The target is a bacterial nucleotidyl transferase of the AbiEii/AbiGii toxin family.

Target sequence: MKTSKQELLKESRMARFHPEILEKVWWLFEILEEISHHPFLQNRVALKGGTALNLFYFNVPRLSVDIDLNYIGSTERSEMLLERPMLEKALEAVFSKIGIVTHRIPKKHAGGKWQLKYPSHLNAQGNLEVDLNYMFRLPIYELERKDSQLVVGHIAKNVLLMNYQEIVAGKLTALLAREASRDLFDSYNLLLNDNLNFNQLRLILCVYGAMSSIDFRTISPDNIAFERKELSQKLIPVLRIDQQQWKNSASFYVERCREKLGNILPFVGQERKFLDCLYGEGKIDASLLTQDPDLIERIQNQPLLKWKAYLALKNQPVS

Starting binder sequence: MSDFDLVDILEDILDKNIDIFRSIVSSSGSDGRRKGIEFLRRVIKENGLDEDLVYYVLSLIDQ

Predicted complex (target, then binder):
């Protein structure tokens, strides 16, 4: 169950992973496994982001240590508000149970954030962060349960994840909005993964893009980019040994991502019509994207789409 | 402040004040809605926010 310094150093040498980052992943798996067994938490928080992709769907081509969770226990804000204090207490109880000292960062209104300190084999202590988002409490696609890949002799079992296509949409939206090399790396790998469903992706990328700060009618594959210094500083240090070609070949991967996304972007059909209604008329019309009444209801009720609809009307002359 | 945080604050204002708003609307006759809106504008201002955000809050009520 517990890792040793020798085990960390062995895997560090074999895969060329930094041993401090491997230790973070081991503690991250402990947290996730405790959540998956907790009777209150196990069905109320879902993992997303680069950690879900790299440690659960991919074969650990890079390490990822961000613990990004969505609250998904209730779709109704009033019920979420009632559960929020109990949920945060349960998370803190999980951390305390496994010997982690926590500090709750003064929260933003839509989220929770904890700084974690754990006993380290390598230093006096290590650190992690947990981010919990309450705004994405209404999943569009079905949640998934998965075991992690094996890292330092550890597997996090039966972890609740956001749907793969939803994780993909979030990652692609981030890539198109900023030029982070880890988003480019993850986007290349997710577009090649057998779990990708382009029909589902087309819908979910349109919805997530609409909720973003960018007018997604202006987005094309040409928006994909990276900054080379950021790549050297942020991506290369977390790559497995067999992925080091990224150091000198990142522009090849940019072109591959652009080719794959060219099959979806720019939006020109029903997705463009959905965006035109939203941005131009302040109307959310999910029937342009799907005929499934359950999906229509979930899309129509997204808080950030309602906000975007309001903003579109605010910018119109009053007649 | 992020749109996430702003939306959550405005929804919180709505949740805390919806019953008072509805009471004002129902008890003030033909002026009820106007008086209810003025109440919500004041609450939003007291929270340090732009009073025109009342129109977002109203869009949630009127759904």
């Amino acid at each position: 169950m517990k890792t040793s310094k020798q085990e960390l150093l062995k895997e560090s040498r074999m895969a060329r992973f930094h041993p401090e980052i491997l230790e973070k992943v081991w503690w991250l798996f402990e947290i996730l496994e405790e959540i998956s067994h907790h009777p209150f938490l196990q069905n109320r928080v879902a993992l997303k982001g680069g950690t879900a992709l790299n440690l659960f769907y991919f074969n650990v081509p890079r390490l990822s240590v961000d613990i990004d969770l969505n609250y998904i226990g209730s779709t109704e804000r009033s019920e979420m508000l009632l559960e929020r204090p109990m949920l945060e207490k349960a998370l803190e109880a999980v951390f305390s149970k496994i010997g982690i000292v926590t500090h709750r960062i003064p929260k933003k209104h839509a989220g929770g954030k904890w700084q974690l300190k754990y006993p380290s084999h390598l230093n006096a202590q290590g650190n992690l962060e947990v981010d919990l988002n309450y705004m994405f409490r209404l999943p569009i696609y079905e949640l998934e349960r998965k075991d992690s890949q094996l890292v330092v002799g550890h597997i996090a079992k039966n972890v609740l994840l956001m749907n793969y296509q939803e994780i993909v949409a979030g990652k692609l939206t981030a890539l198109l909005a900023r030029e982070a090399s880890r988003d480019l790396f993850d986007s290349y790998n997710l577009l090649l993964n057998d779990n990708l469903n382009f029909n589902q992706l087309r819908l979910i990328l349109c919805v997530y893009g609409a909720m973003s700060s960018i007018d997604f009618r202006t987005i094309s594959p040409d928006n994909i980019a990276f900054e080379r210094k950021e790549l050297s500083q942020k991506l290369i240090p977390v790559l497995r040994i067999d992925q080091q070609q990224w150091k000198n070949s990142a522009s090849f991967y940019v072109e591959r991502c652009r080719e794959k996304l060219g099959n979806i972007l720019p939006f020109v059909g029903q997705e463009r019509k959905f965006l035109d209604c939203l941005y131009g008329e302040g109307k959310i019309d999910a029937s342009l994207l799907t005929q499934d009444p359950d999906l229509i209801e979930r899309i129509q009720n997204q808080p950030l789409l309602k906000w975007k609809a309001y903003l579109a009307l605010k910018n119109q002359p009053v007649s | 402040m992020s749109d996430f945080d702003l939306v959550d604050i405005l929804e919180d204002i709505l949740d805390k004040n919806i019953d008072i708003f509805r009471s004002i609307v129902s008890s003030s006759g033909s002026d009820g809605r106007r008086k209810g809106i003025e109440f919500l504008r004041r609450v939003i201002k007291e929270n340090g926010l732009d009073e025109d955000l009342v129109y977002y809050v109203l869009s949630l009520i009127d759904q």

All structures and effects on binding described here are computed predictions, not measurements.

## D12P/Y56E

Binder D12, in the first helix, only grazes target R77, while Y56, in the third, rests against target W307 and Y310. With D12P/Y56E, predicted affinity falls sharply, and the variant cannot be placed reliably on the target. Proline may disrupt the helix, and glutamate is a poor partner for two aromatic rings, but their effects cannot be separated.

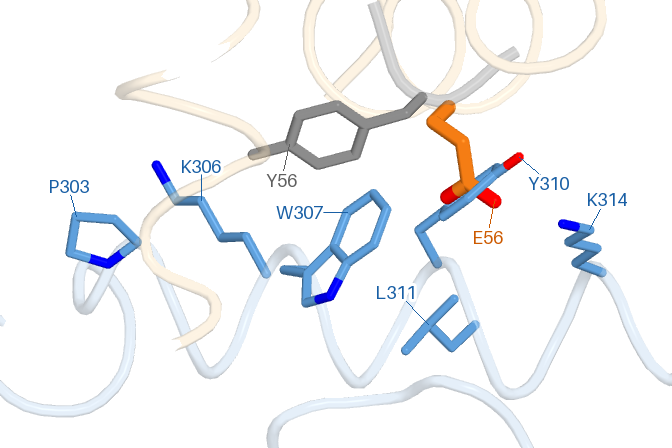
Y56E laid onto the earlier pose near target W307 and Y310, with the old side chain gray, the new one orange and target residues blue. Dashes in these pictures mark polar contacts in a single prediction; some don't hold up in repeat predictions, and the text doesn't count them.

## Y55W/Q63W

Binder Y55 brushes target Y310, and the terminal Q63 lies against target K306 and hydrogen-bonds to it. Y55W/Q63W scores about level with the running best and is not kept. W55 remains peripheral, W63 finds no lasting partner, and binder D15 gains contact with target L81. The bond to K306 appears dispensable.

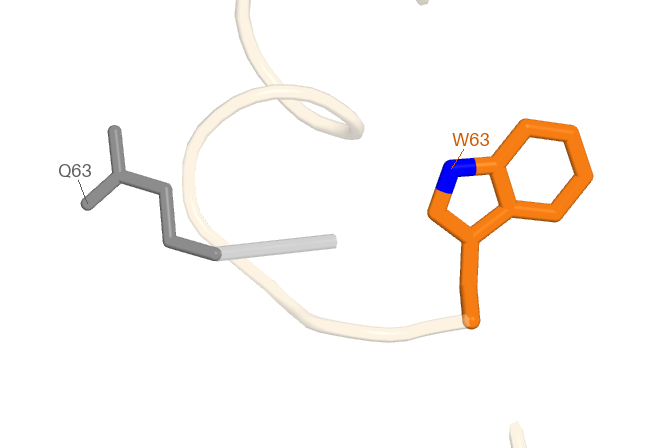
Q63W, with the old binder laid onto the new pose and no target residue close enough to draw.

## D5V/Y56E

Binder D5 hydrogen-bonds to the backbone of target H109 and A110, and Y56 meets the target's W307 and Y310. D5V/Y56E is expected to be a much weaker binder, and its pose is uncertain. Valine's side chain cannot hydrogen-bond. Y56E also comes under suspicion, having appeared in two large losses, though never alone.

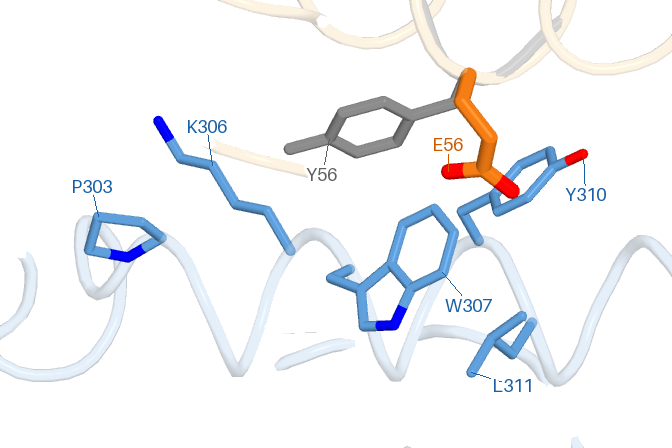
Y56E laid onto the earlier pose, near target K306, W307 and Y310.

## F4E/I9P

Binder F4 sits on target M135, F136 and L304, and I9 touches target H109. F4E/I9P is expected to hurt binding, and no dependable pose emerges. A charge on a hydrophobic patch and a proline within the helix are both plausible causes.

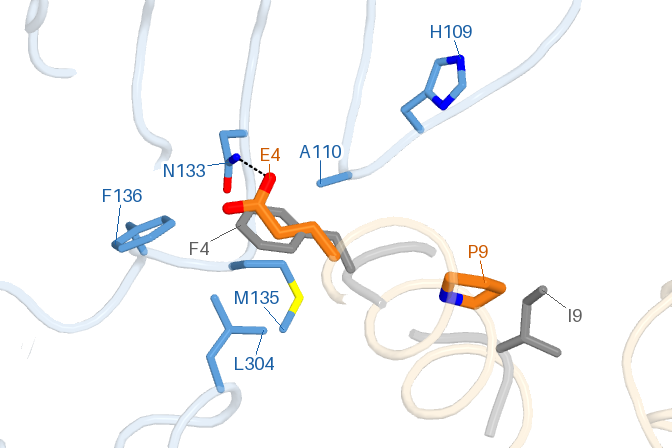
F4E and I9P, with target H109, M135, F136 and L304.

## L53M/Y56W

Binder L53 and Y56 both contact target W307, and Y56 also reaches Y310. L53M/Y56W scores below the running best, with no clear placement on the target. Both mutations preserve hydrophobic character, so the difficulty may be one of shape, though there are no reliable contacts to confirm it.

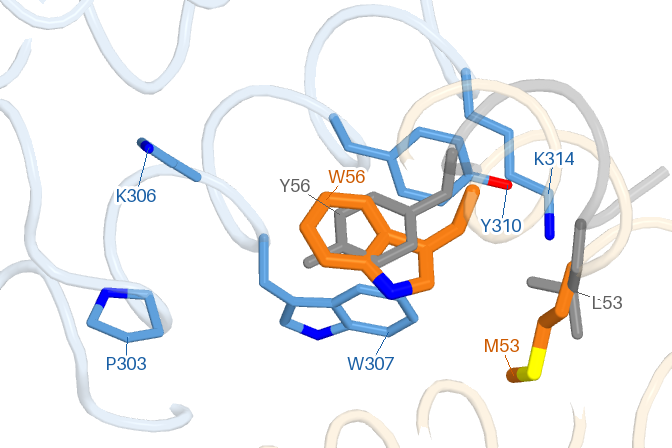
Y56W and L53M, beside target W307 and Y310.

## D5V/D8N

Binder D5 bonds to the backbone of target H109 and A110. D8 lies against the same pair and holds target R77 through a salt bridge and a backbone hydrogen bond. Predicted affinity falls with D5V/D8N, and the pose is unresolved. The mutations may give up polar interactions while adding little packing in return.

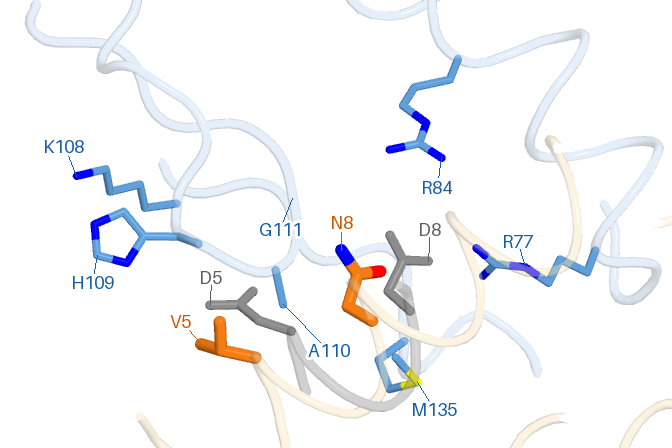
D8N and D5V, with target R77, H109 and A110.

## F4L/D8V

F4L/D8V alters the binder's contact with target M135, F136 and L304, along with the aspartate that pairs with target R77. The variant scores far below the running best and has no trustworthy pose. Leucine may fit the patch poorly, or valine, which is short and unfavorable in helices, may not repay the lost salt bridge.

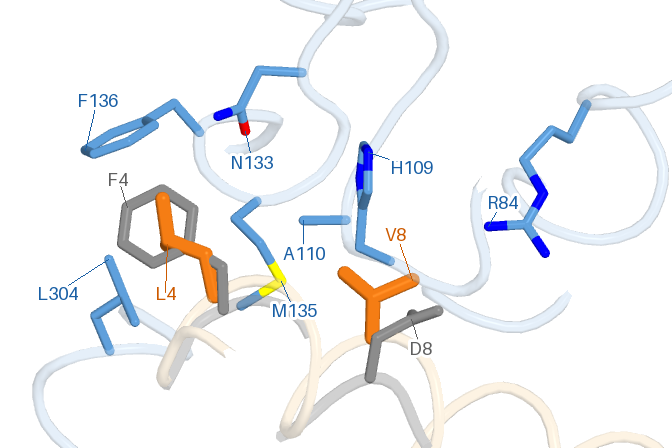
D8V and F4L, near target H109, A110, M135, F136 and L304.

## D8L/D15V

Binder D8 and D15 each form a salt bridge with target R77, and D8L/D15V removes both. Predicted affinity rises greatly, and this variant becomes the running best.

L8 nestles against target H109, A110, Y134 and M135, while V15 meets target R77, S78 and L81. Binder L14 also gains contact with R77. Burying this largely nonpolar surface is probably worth more than the salt bridges, and leucine reaches further than the valine tried at position 8. Neither mutation can take the credit alone.

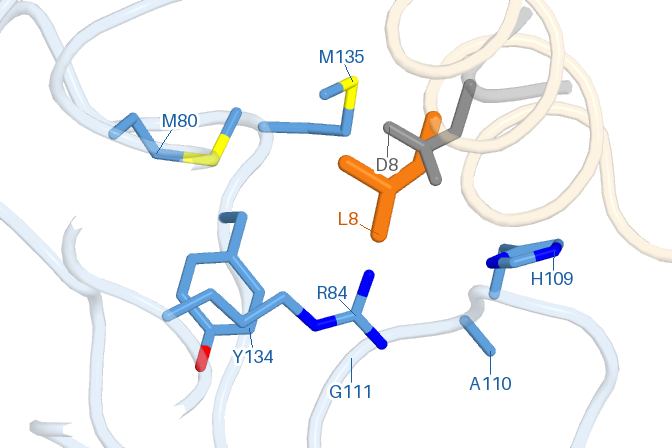
D8L among target H109, A110, Y134 and M135.

## F4I/L8F

In the running best, F4 covers target M135, F136 and L304, and L8 contacts target H109, A110, Y134 and M135. F4I/L8F is expected to be a stronger binder, and both mutations are carried forward.

I4 keeps M135 and L304 but lets go of F136. F8 gives up Y134, retains leucine's other partners and extends to target M80, L81 and R84. The ring plausibly fills this site more completely, although the change at position 4 may also contribute.

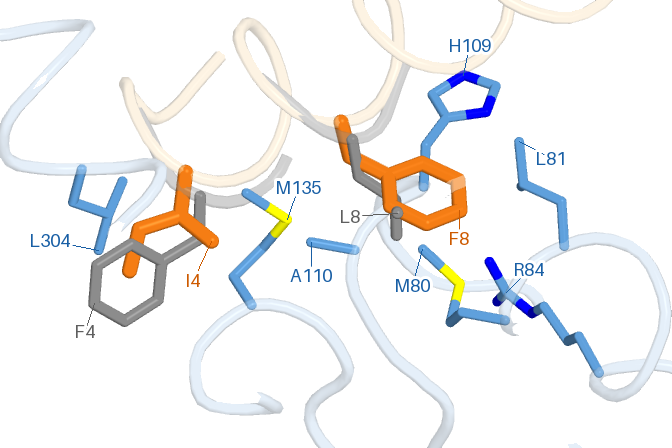
L8F and F4I, with target M80, L81, R84, M135 and L304.

## S28N

Binder S28, in the first helix, has no persistent contact with the target. S28N leaves predicted affinity essentially unchanged and is set aside. Asparagine finds no partner either, as is reasonable for a polar exchange away from the interface.

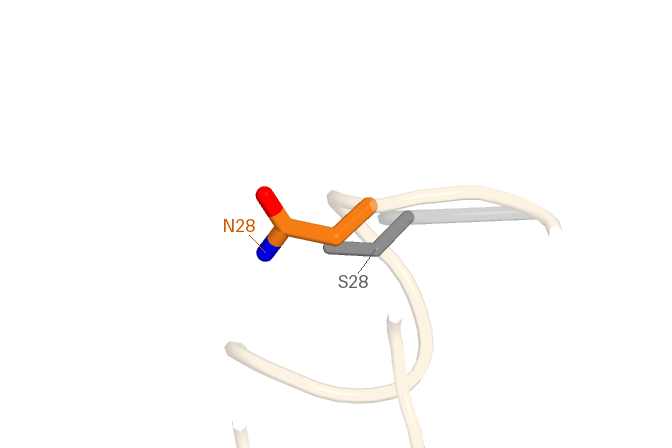
S28N, with no target residue near enough to show.

## D3N/I4L

Binder D3 touches target W307 and hydrogen-bonds to it, while I4 lies on target M135 and L304. D3N/I4L scores below the running best. N3 still touches W307 but loses the hydrogen bond, and L4 keeps isoleucine's partners. The lost bond could explain the decline, as could a subtly poorer fit of leucine, which was also present in an earlier loss.

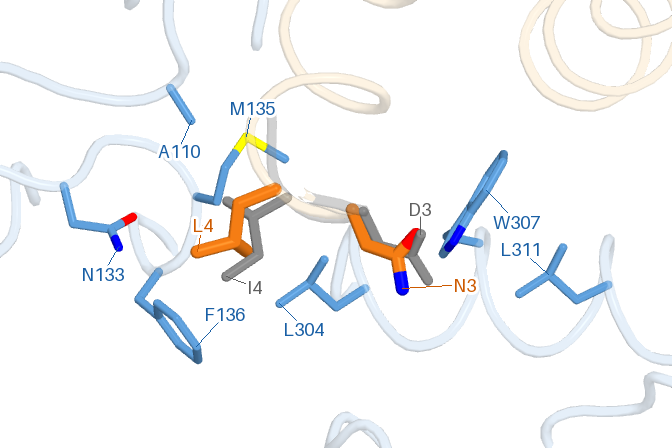
I4L and D3N, facing target M135, L304 and W307.

## D5Y/E11W

Binder D5 bonds to the backbone of target H109 and A110, and E11 forms salt bridges with target R77 and R137. D5Y/E11W is expected to hurt binding severely, leaving the pose undetermined. Bulky aromatics probably cannot replace these polar interactions. Every variant that replaces D5 has scored lower, though each carries a second mutation.

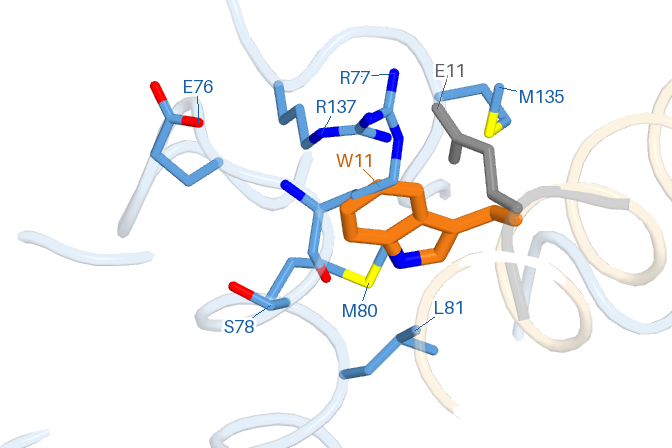
E11W laid onto the earlier pose, near target R77 and R137.

## I44L

Binder I44 belongs to the second helix and makes no sustained target contact. I44L is expected to help binding, and the variant becomes the running best.

L44 also stays clear of the target, but the pose shifts. Binder I4 gains target F136, V7 gains target P303, and F8 makes a backbone hydrogen bond with target R77. Binder D3 leaves target W307, and L14 leaves R77. Leucine may alter how the binder's helices fit together, but its contacts do not explain the gain.

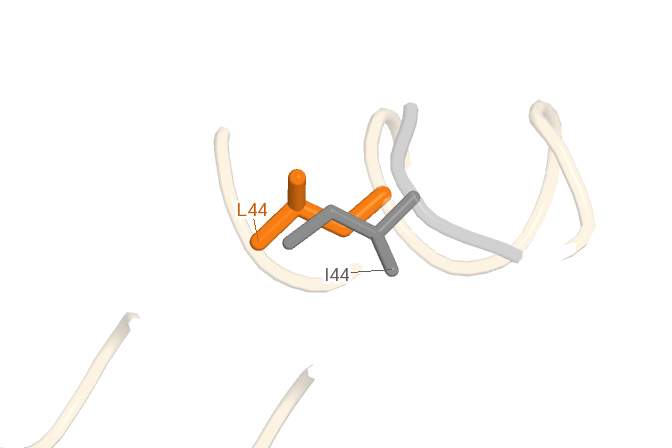
I44L, with the old binder laid onto the new pose and no target residue within drawing range.

## L14E/I61L

In the shifted pose, binder L14 lies against target W307 and Y310, with a backbone hydrogen bond to the latter. I61 contacts both rings and target L313. With L14E/I61L, predicted affinity drops steeply and the binder's position becomes uncertain. A charge against this aromatic surface is the likelier cause, though the altered branching at position 61 may matter too.

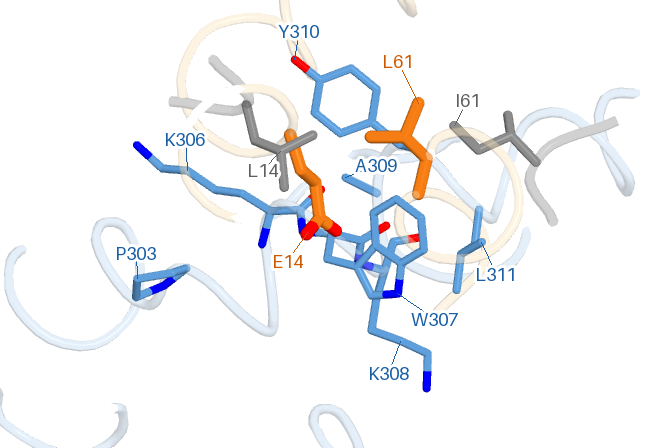
I61L and L14E laid onto the earlier pose, near target W307 and Y310.

## What the target favors

The best design is the I44L variant, which carries F4I/D8F/D15V/I44L relative to the start. It is predicted to bind far more strongly, with a confidently modelled interface.

Final binder sequence: MSDIDLVFILEDILVKNIDIFRSIVSSSGSDGRRKGIEFLRRVLKENGLDEDLVYYVLSLIDQ

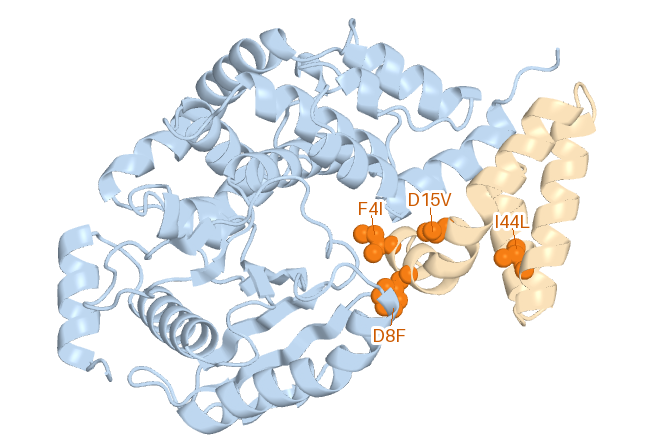
The final complex, with the target pale blue, the binder pale orange and side chains that differ from the start as orange spheres.

The predictions favor a hydrophobic face on the binder's first helix. Position 8 suits a large nonpolar side chain, with phenylalanine reaching target M80, L81, H109, A110 and M135. Position 4 accepts isoleucine or phenylalanine against target M135, F136 and L304, and V7 links that patch to target W307. V15 arrived with a large predicted gain but is not among the final contacts.

Target W307, Y310 and L313 form a second hydrophobic surface, covered in the final model by binder L6, L14, I18, F21, V25, I37, L40, V57, L60 and I61, most of them untested. Away from the interface, leucine is preferred to isoleucine at binder position 44.

The predictions also favor keeping certain acidic residues: binder D5 at the backbone of target A110, and E11 between target R77 and R137, with D12 also pairing with R77. Although the evidence comes from paired mutations, they argue against replacing D5 or E11 with bulky or nonpolar groups, putting proline in the first helix, and placing glutamate against either hydrophobic surface.